# Substitutions in a minibinder against a Methylobacteriaceae response regulator

The target was a response regulator from Methylobacteriaceae, possibly a single domain of it: MGQATPPARTALVVEDDRALRNLAAAVLEETDLRVVEADSGEEALFHLRSHASEVALIFADVRLPCILDGVDLARAVSTRWPWIKLLVTSGDPGDRIEHLPAGATYLQKPWRSIDVLKAAEQAAGGR

The starting design was a 65-residue minibinder: SWSPRERQEFVAAFFKQFAALPDDATPRQQKQFYAVANRYVESGAKDAAVSNRLLADFVARVKAQ

Computed backbone of the complex, before any changes:
Amino acid sequence: MGQATPPARTALVVEDDRALRNLAAAVLEETDLRVVEADSGEEALFHLRSHASEVALIFADVRLPCILDGVDLARAVSTRWPWIKLLVTSGDPGDRIEHLPAGATYLQKPWRSIDVLKAAEQAAGGR
Amino acid sequence: SWSPRERQEFVAAFFKQFAALPDDATPRQQKQFYAVANRYVESGAKDAAVSNRLLADFVARVKAQ
Repeated sequence: MGQATPPARTALVVEDDRALRNLAAAVLEETDLRVVEADSGEEALFHLRSHASEVALIFADVRLPCILDGVDLARAVSTRWPWIKLLVTSGDPGDRIEHLPAGATYLQKPWRSIDVLKAAEQAAGGR
Repeated sequence: SWSPRERQEFVAAFFKQFAALPDDATPRQQKQFYAVANRYVESGAKDAAVSNRLLADFVARVKAQ
């Protein structure tokens, strides 16, 4: 059977800090996107292995535990799943943000809910 | 501390083996995969070729199940 799924409708929030992850999820739950949460880049990638066709937006912190940071994740996603809108946030301007893929949106912390909602609207608008 | 180049080599090894991990790997096996990578890095080791070999060995065991 070929691909028959509807357009991508999931926002994947990648953030290890539970309070920030919950805040980001709450903002995105005001959109039409379903919210899936991951607390590391590796968990995000394992979700993507099975569900990438459903994902329209990734909202990720640069600083993540384990091996992958948010720049590593964004670059891998840009190559493998290029339809996914990338929104990346950091509290430290010295984080590797110059290495983000073209088209990724950077939000310096503290981010504003309006900027997250704008990115979600772009992802949901049928890109 | 790791240089940006050393970090990139570990990340490249991770993605090489992540792509090789079978699609039917169980959730437990998936978590074990990144635990292998993370424990080697957490030990302070800097050899990305060793990290790649450890992950490749794990992938091979999953394929043999």

The site on the target combined helical residues (E42, L45, F46, R49, D72, A76 and R80) with loop residues (S40, P65 through D69, and R96). L45, F46, C66, I67 and L68 offered hydrophobic surface, while E42, D69 and D72 supplied negative charge and R49, R80 and R96 positive charge.

All structures and binding effects here were predicted by a model, so experiments might show something different. Each trial was made from, and compared with, the incumbent, meaning the best design up to that point.

## Trial 1: F15->Y + F18->Y

With F15->Y + F18->Y, predicted affinity was lower than for the starting design. Both substitutions added a hydroxyl to an aromatic ring in the binder's first helix, which generally makes burial more costly. Neither design could be placed reliably on the target, so contacts could not explain the result.

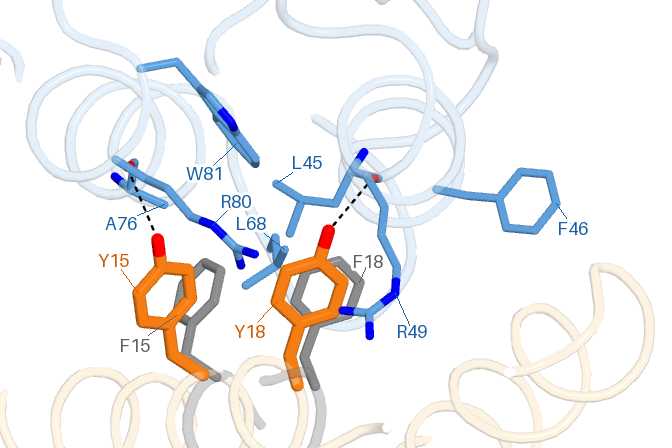
F15->Y + F18->Y near target L45, F46, R49, L68 and R80, with old side chains in gray, new ones in orange and target residues in blue. Throughout, dashed lines are the polar contacts of just the one model drawn; some don't hold up in repeat predictions, and the text doesn't count them.

## Trial 2: F18->L

F18->L was expected to hurt binding. Leucine kept this first-helix position hydrophobic but gave up the broad, flat ring. The binding geometry remained uncertain, so it was only an inference that hydrophobicity alone was not enough here.

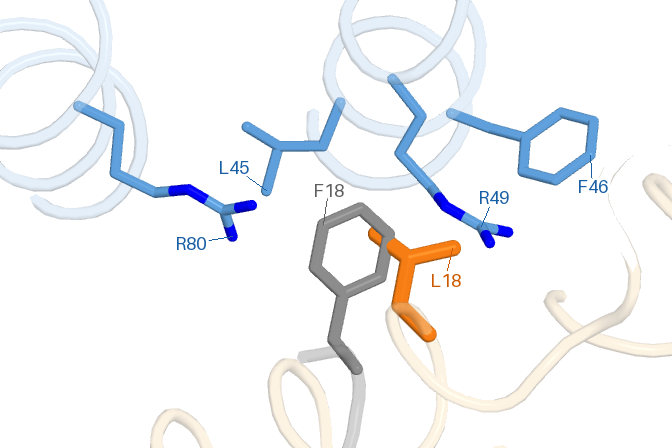
F18->L beside target L45, F46, R49 and R80.

## Trial 3: F18->L + L21->V

The F18->L + L21->V variant was predicted to bind more weakly. It repeated the loss of the ring and put a shorter, beta-branched side chain in the loop after the first helix. Valine did not rescue the leucine variant, and there was no dependable complex in which to examine its role.

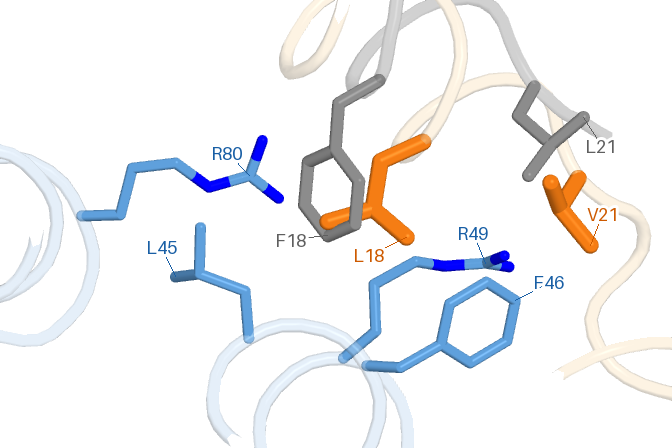
F18->L + L21->V with target L45, F46, R49 and R80.

## Trial 4: F14->P + A37->L

The predicted effect of F14->P + A37->L was negative. Proline removed a ring and a backbone hydrogen-bond donor from the binder's first helix, while leucine added bulk to the second. Helix disruption was a plausible cause, but the substitutions were not separated and the binder's placement was still unresolved.

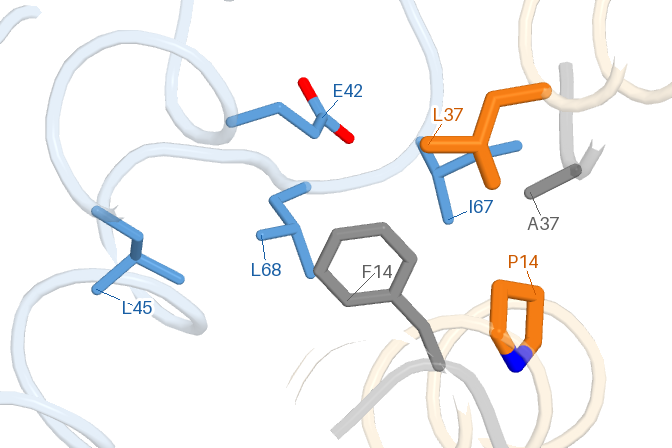
F14->P + A37->L near target E42, L45, I67 and L68.

## Trial 5: A19->D + Q30->F

With A19->D + Q30->F, the binder was predicted to bind far more tightly, and this variant became the incumbent. It now adopted a well-defined position on the target. D19, in the first helix, formed a salt bridge with target R80, and F30, in the second, lay against target E42, L45, F46 and R49.

An acid facing an arginine and a ring covering partly hydrophobic surface both made chemical sense. Because they arrived together, this comparison could not assign the gain to either.

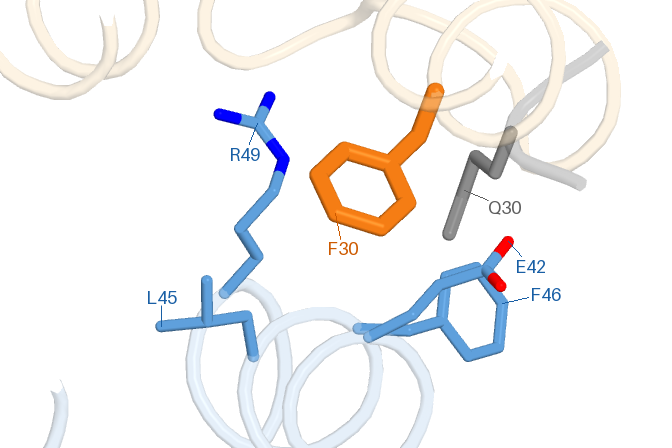
Q30->F among target E42, L45, F46 and R49.

## Trial 6: V11->R + F18->D

Predicted affinity was far lower with V11->R + F18->D. In the incumbent's first helix, V11 had rested against target L68 and D72, and F18 against target L45, R49 and W81. With both positions charged, the binder no longer had a reliable placement. The cost of burying charges beside the target's leucines was a likely reason.

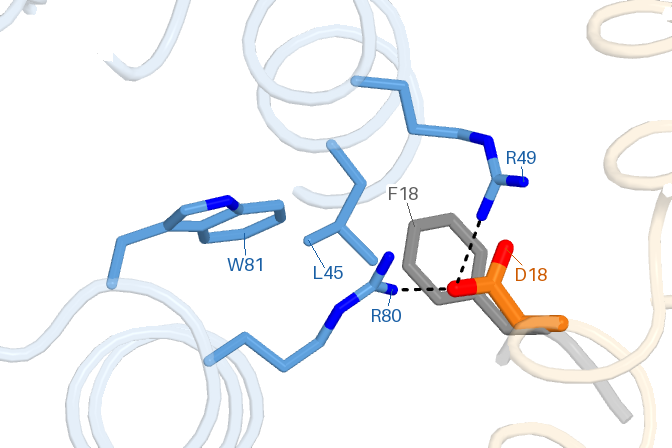
F18->D with target L45, R49, R80 and W81.

## Trial 7: F10->N

F10->N was expected to help binding and was carried forward. F10, in the first helix, had touched target I67, whereas asparagine made no lasting contact with the target.

The surroundings rearranged: binder W2 reached target I67, and binder N38 exchanged its packing against I67 for a hydrogen bond to that residue's backbone and contact with C66. Binder R7 lost its salt bridge to target D69. Removing the bulky ring may have let other side chains settle around the target loop.

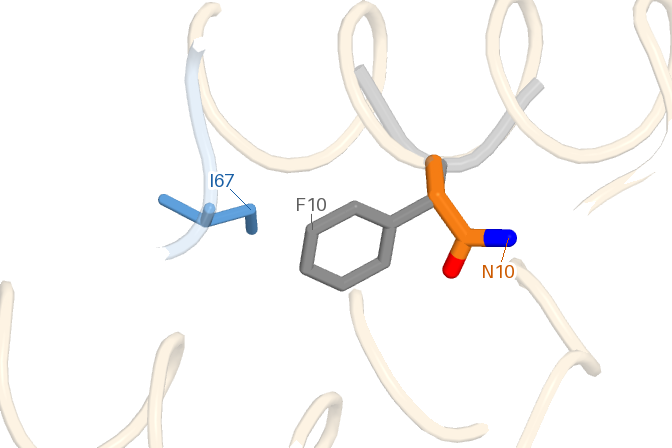
F10->N next to target I67.

## Trial 8: V11->L + N38->H

V11->L + N38->H had a negative predicted effect. Leucine kept the valine's contact with target D72 but lost L68. In the second helix, histidine still touched target C66 but lacked the asparagine's hydrogen bond to the I67 backbone. Binder F14 also left target L45 and L68, and binder Y34 left C66, suggesting that one or both larger side chains disturbed a close fit.

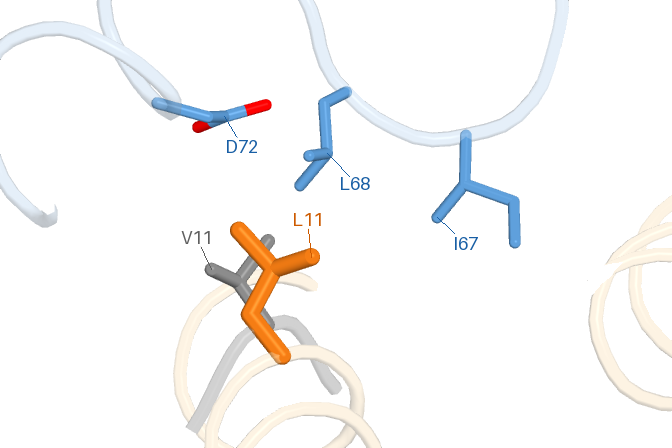
V11->L beside target I67, L68 and D72.

## Trial 9: F18->E + P27->D

The F18->E + P27->D variant was predicted to bind much more weakly. Glutamate gave up the ring's contacts with target L45 and R49 and paired with R80 instead. In the second helix, D27 touched target F46, as proline had.

The binder shifted, bringing its R7, F14 and K31 against target D69, E42 and F46, respectively. Its P22 lost a backbone hydrogen bond to target R49, and its F30 left E42 and F46. The new salt bridge apparently could not make up for the disrupted packing, although either substitution could have contributed.

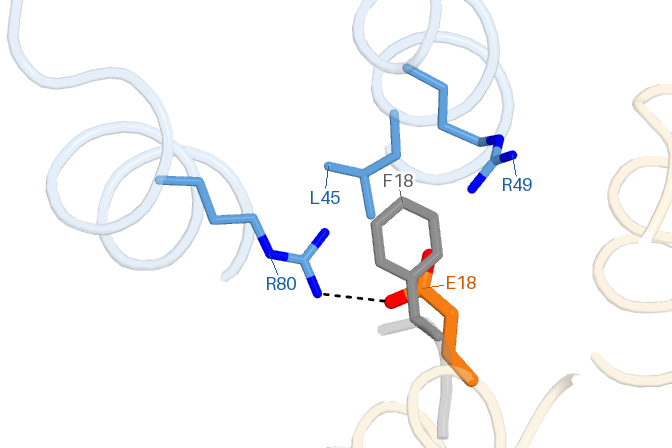
F18->E near target L45, R49 and R80.

## Trial 10: R7->E + A25->S

R7->E + A25->S was expected to hurt binding badly. R7, in the first helix, had formed a salt bridge with target D72 and lain against target R96 despite their like charges. Glutamate held no stable contact, plausibly because target D69 and D72 repelled it.

In the binder's loop, serine turned a glancing contact with target R49 into a hydrogen bond. Elsewhere, binder W2 and Y34 lost target I67, and binder F30 lost E42.

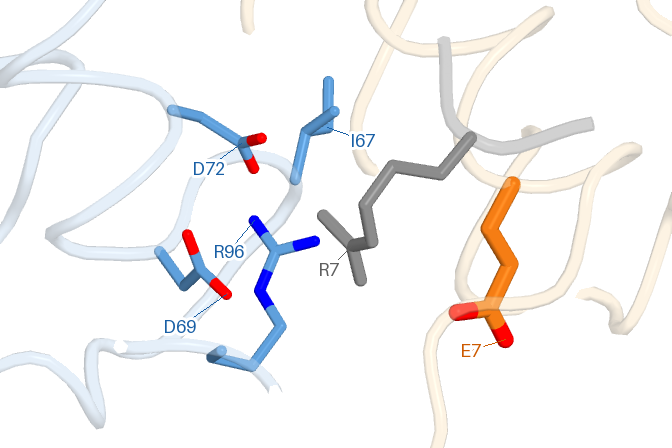
R7->E with target I67, D69, D72 and R96.

## Trial 11: R7->Y

R7->Y gave far lower predicted affinity. Tyrosine lay against target D72 and hydrogen-bonded to it and to D69, including the D69 backbone. However, the salt bridge was gone, as were the links from binder W2 and N38 to target I67. Neutral hydrogen bonds seemed a poor replacement for a positive charge at this acidic patch.

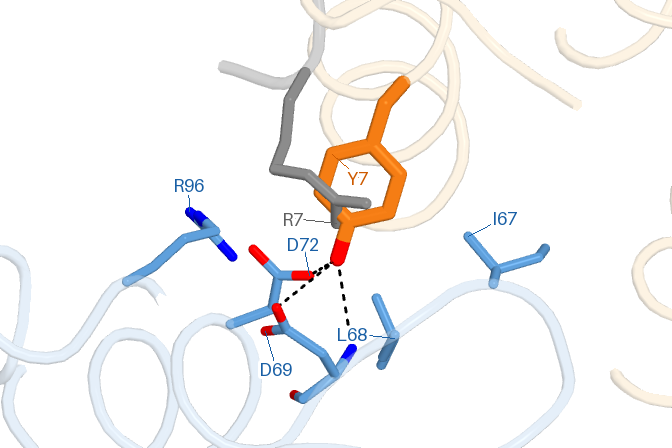
R7->Y among target I67, L68, D69, D72 and R96.

## Trial 12: V41->H

V41->H left predicted affinity about the same, and the incumbent was kept. Valine and histidine both touched target I67 from the second helix. That such different side chains served equally suggested a tolerant position at the edge of the interface.

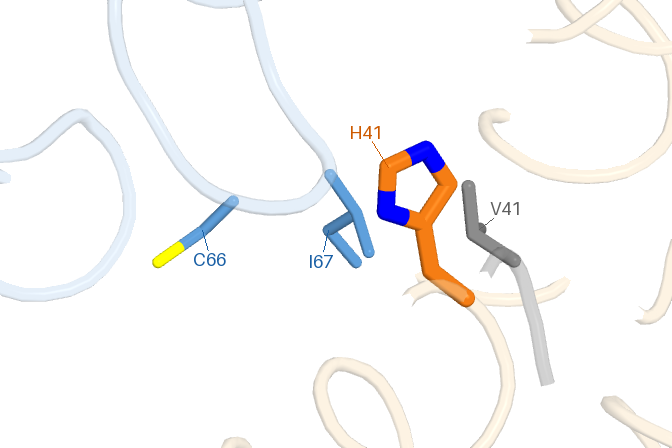
V41->H beside target C66 and I67.

## Trial 13: L21->H + F30->I

The predicted effect of L21->H + F30->I was strongly negative. L21 in the binder's loop had only grazed target R49, while binder F30 had covered E42, F46 and R49. The variant could not be positioned with confidence. A more polar loop residue or a beta-branched residue in the helix might have unsettled the binder, but the two were not tested separately.

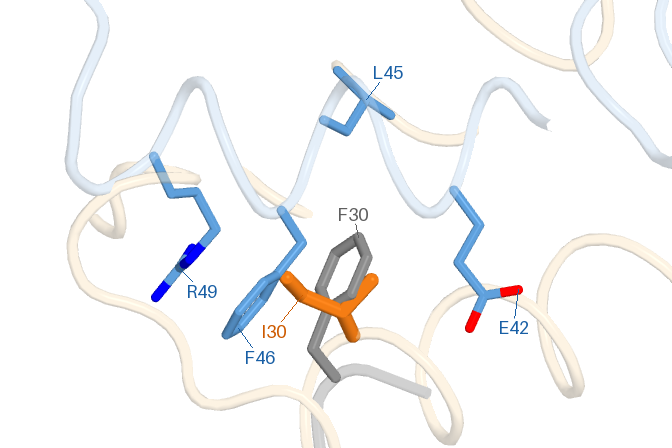
F30->I, with the variant overlaid on the earlier design's pose, near target E42, L45, F46 and R49.

## Trial 14: F15->M

F15->M was predicted to be roughly neutral and was not kept. Methionine preserved the ring's contacts with target L45, A76 and R80, but not L68. Binder F14 moved from target L45 to E42, and binder Y34 and N38 lost their links to I67. A flexible hydrophobic chain appeared to fill this space about as well as a ring.

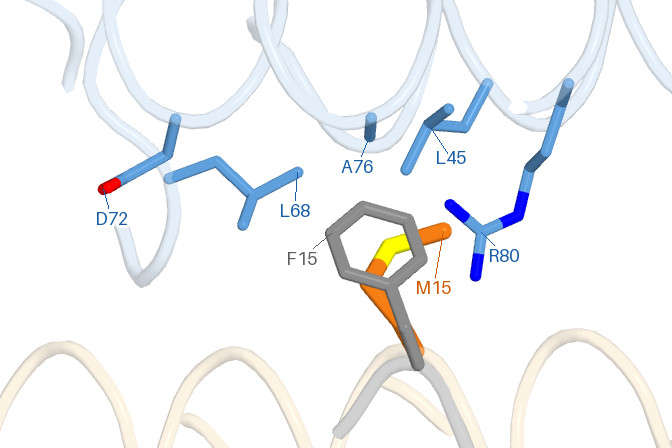
F15->M with target L45, L68, D72, A76 and R80.

## Trial 15: R7->H + P27->L

With R7->H + P27->L, the design was predicted to bind more weakly. Histidine touched and hydrogen-bonded to target D72 and R96 but made no salt bridge, while leucine kept the proline's contact with target F46.

Binder F14 gained target E42, and binder D23 paired with R49. Against that, binder F30 lost R49, and binder N38 and V41 lost their links to I67. Histidine is mostly uncharged, so the result fitted a preference for positive charge at position 7, though the leucine's share was unknown.

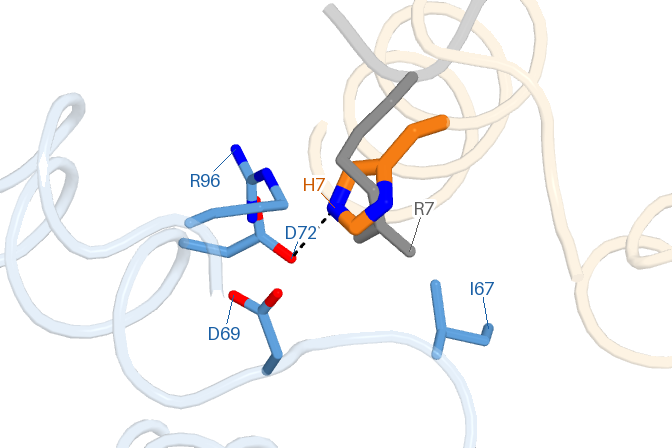
R7->H near target I67, D69, D72 and R96.

## Trial 16: R7->G

Predicted affinity was much lower after R7->G. Without a side chain, position 7 no longer reached target D72 or R96. The binder shifted, with its F30 leaving target E42 and its Y34 leaving C66 and I67. The missing charge probably mattered, and glycine may also have loosened the first helix.

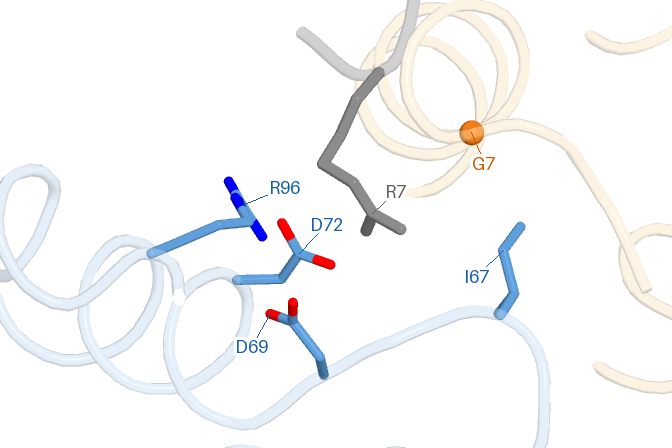
R7->G beside target I67, D69, D72 and R96.

## Trial 17: F30->Q

The F30->Q variant, which restored the starting residue, was predicted to bind far more tightly and became the incumbent. Glutamine touched only target F46, giving up the ring's contacts with E42 and R49.

Across the interface, binder R7 gained a salt bridge to target D69 and a hydrogen bond to the I67 backbone, and binder F14 reached E42. Binder P27 lost target F46, and binder Y34 and N38 lost their links to I67. The slimmer side chain may have allowed the first helix to seat better. In hindsight, this pointed to A19->D as the useful part of trial 5, although it was never tried alone.

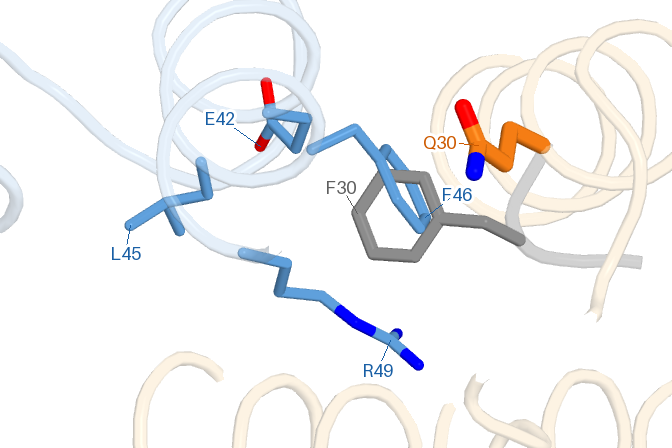
F30->Q among target E42, L45, F46 and R49.

## Trial 18: F15->M

On the new incumbent, F15->M again made little predicted difference, so phenylalanine stayed. Methionine held target L45 and A76 but lost L68 and R80, and binder F14 slipped off L45. Both methionine variants kept position 15 against target L45 and A76, suggesting that this was the packing that mattered.

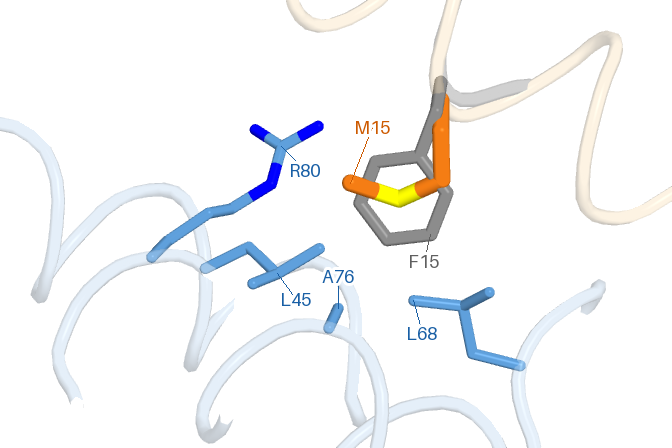
F15->M next to target L45, L68, A76 and R80.

## Trial 19: Y34->I

Predicted affinity was essentially unchanged by Y34->I, and the incumbent stood. From the second helix, tyrosine had contacted target S40, E42 and C66, whereas isoleucine met E42, E43 and F46. One patch of packing seemed to have been traded for another of similar value.

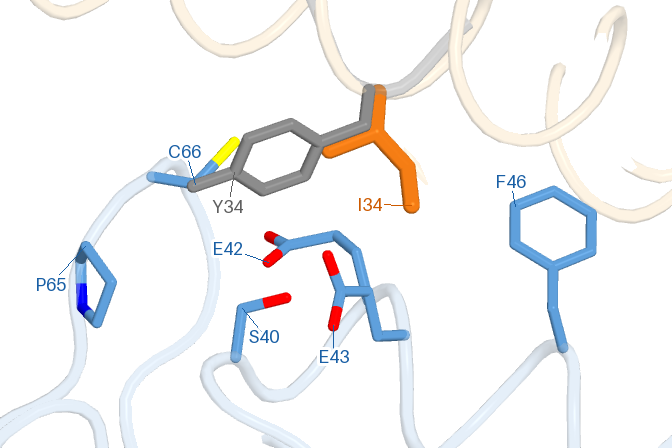
Y34->I with target S40, E42, E43, F46, P65 and C66.

## The final design

The best design overall came from trial 17: SWSPRERQENVAAFFKQFDALPDDATPRQQKQFYAVANRYVESGAKDAAVSNRLLADFVARVKAQ

It differed from the start by F10->N + A19->D, had a confidently modelled interface and was predicted to bind far more tightly.

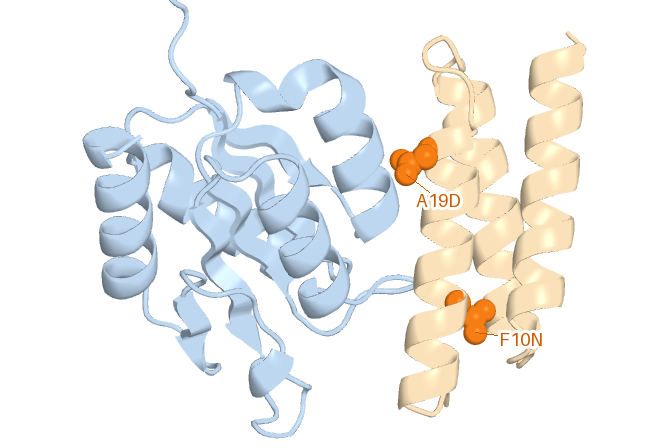
The whole final complex, with the target in pale blue, the binder in pale orange and the side chains that differ from the start as orange spheres.

## What this target wanted from a binder

The predictions favored a hydrophobic face on the first helix, with binder V11, F14, F15 and F18 covering the surface around target L45, F46, I67 and L68. Position 18 did best as phenylalanine, with even leucine falling short, while position 15 also accepted methionine.

Complementary charges flanked that face. Binder R7 paired with target D69 and D72, and every variant that replaced it had lower predicted affinity. At the other end, binder D19 paired with target R80. The following binder loop held target R49 through a D23 salt bridge and backbone hydrogen bonds from L21 and P22, joined by the backbone of F18.

On the second helix, Q30 and F33 met target F46, while Y34, A37, N38 and V41 lined the area around target C66 and I67, along with W2 near the binder's N-terminus. Isoleucine at 34 and histidine at 41 were tolerated. The predictions favored polar amides over phenylalanine at positions 10 and 30, even though the rings touched more of the target. They disfavored losing the positive charge at 7 or the ring at 18 and, on the evidence of paired substitutions only, putting charges, hydroxyls or proline into the hydrophobic face.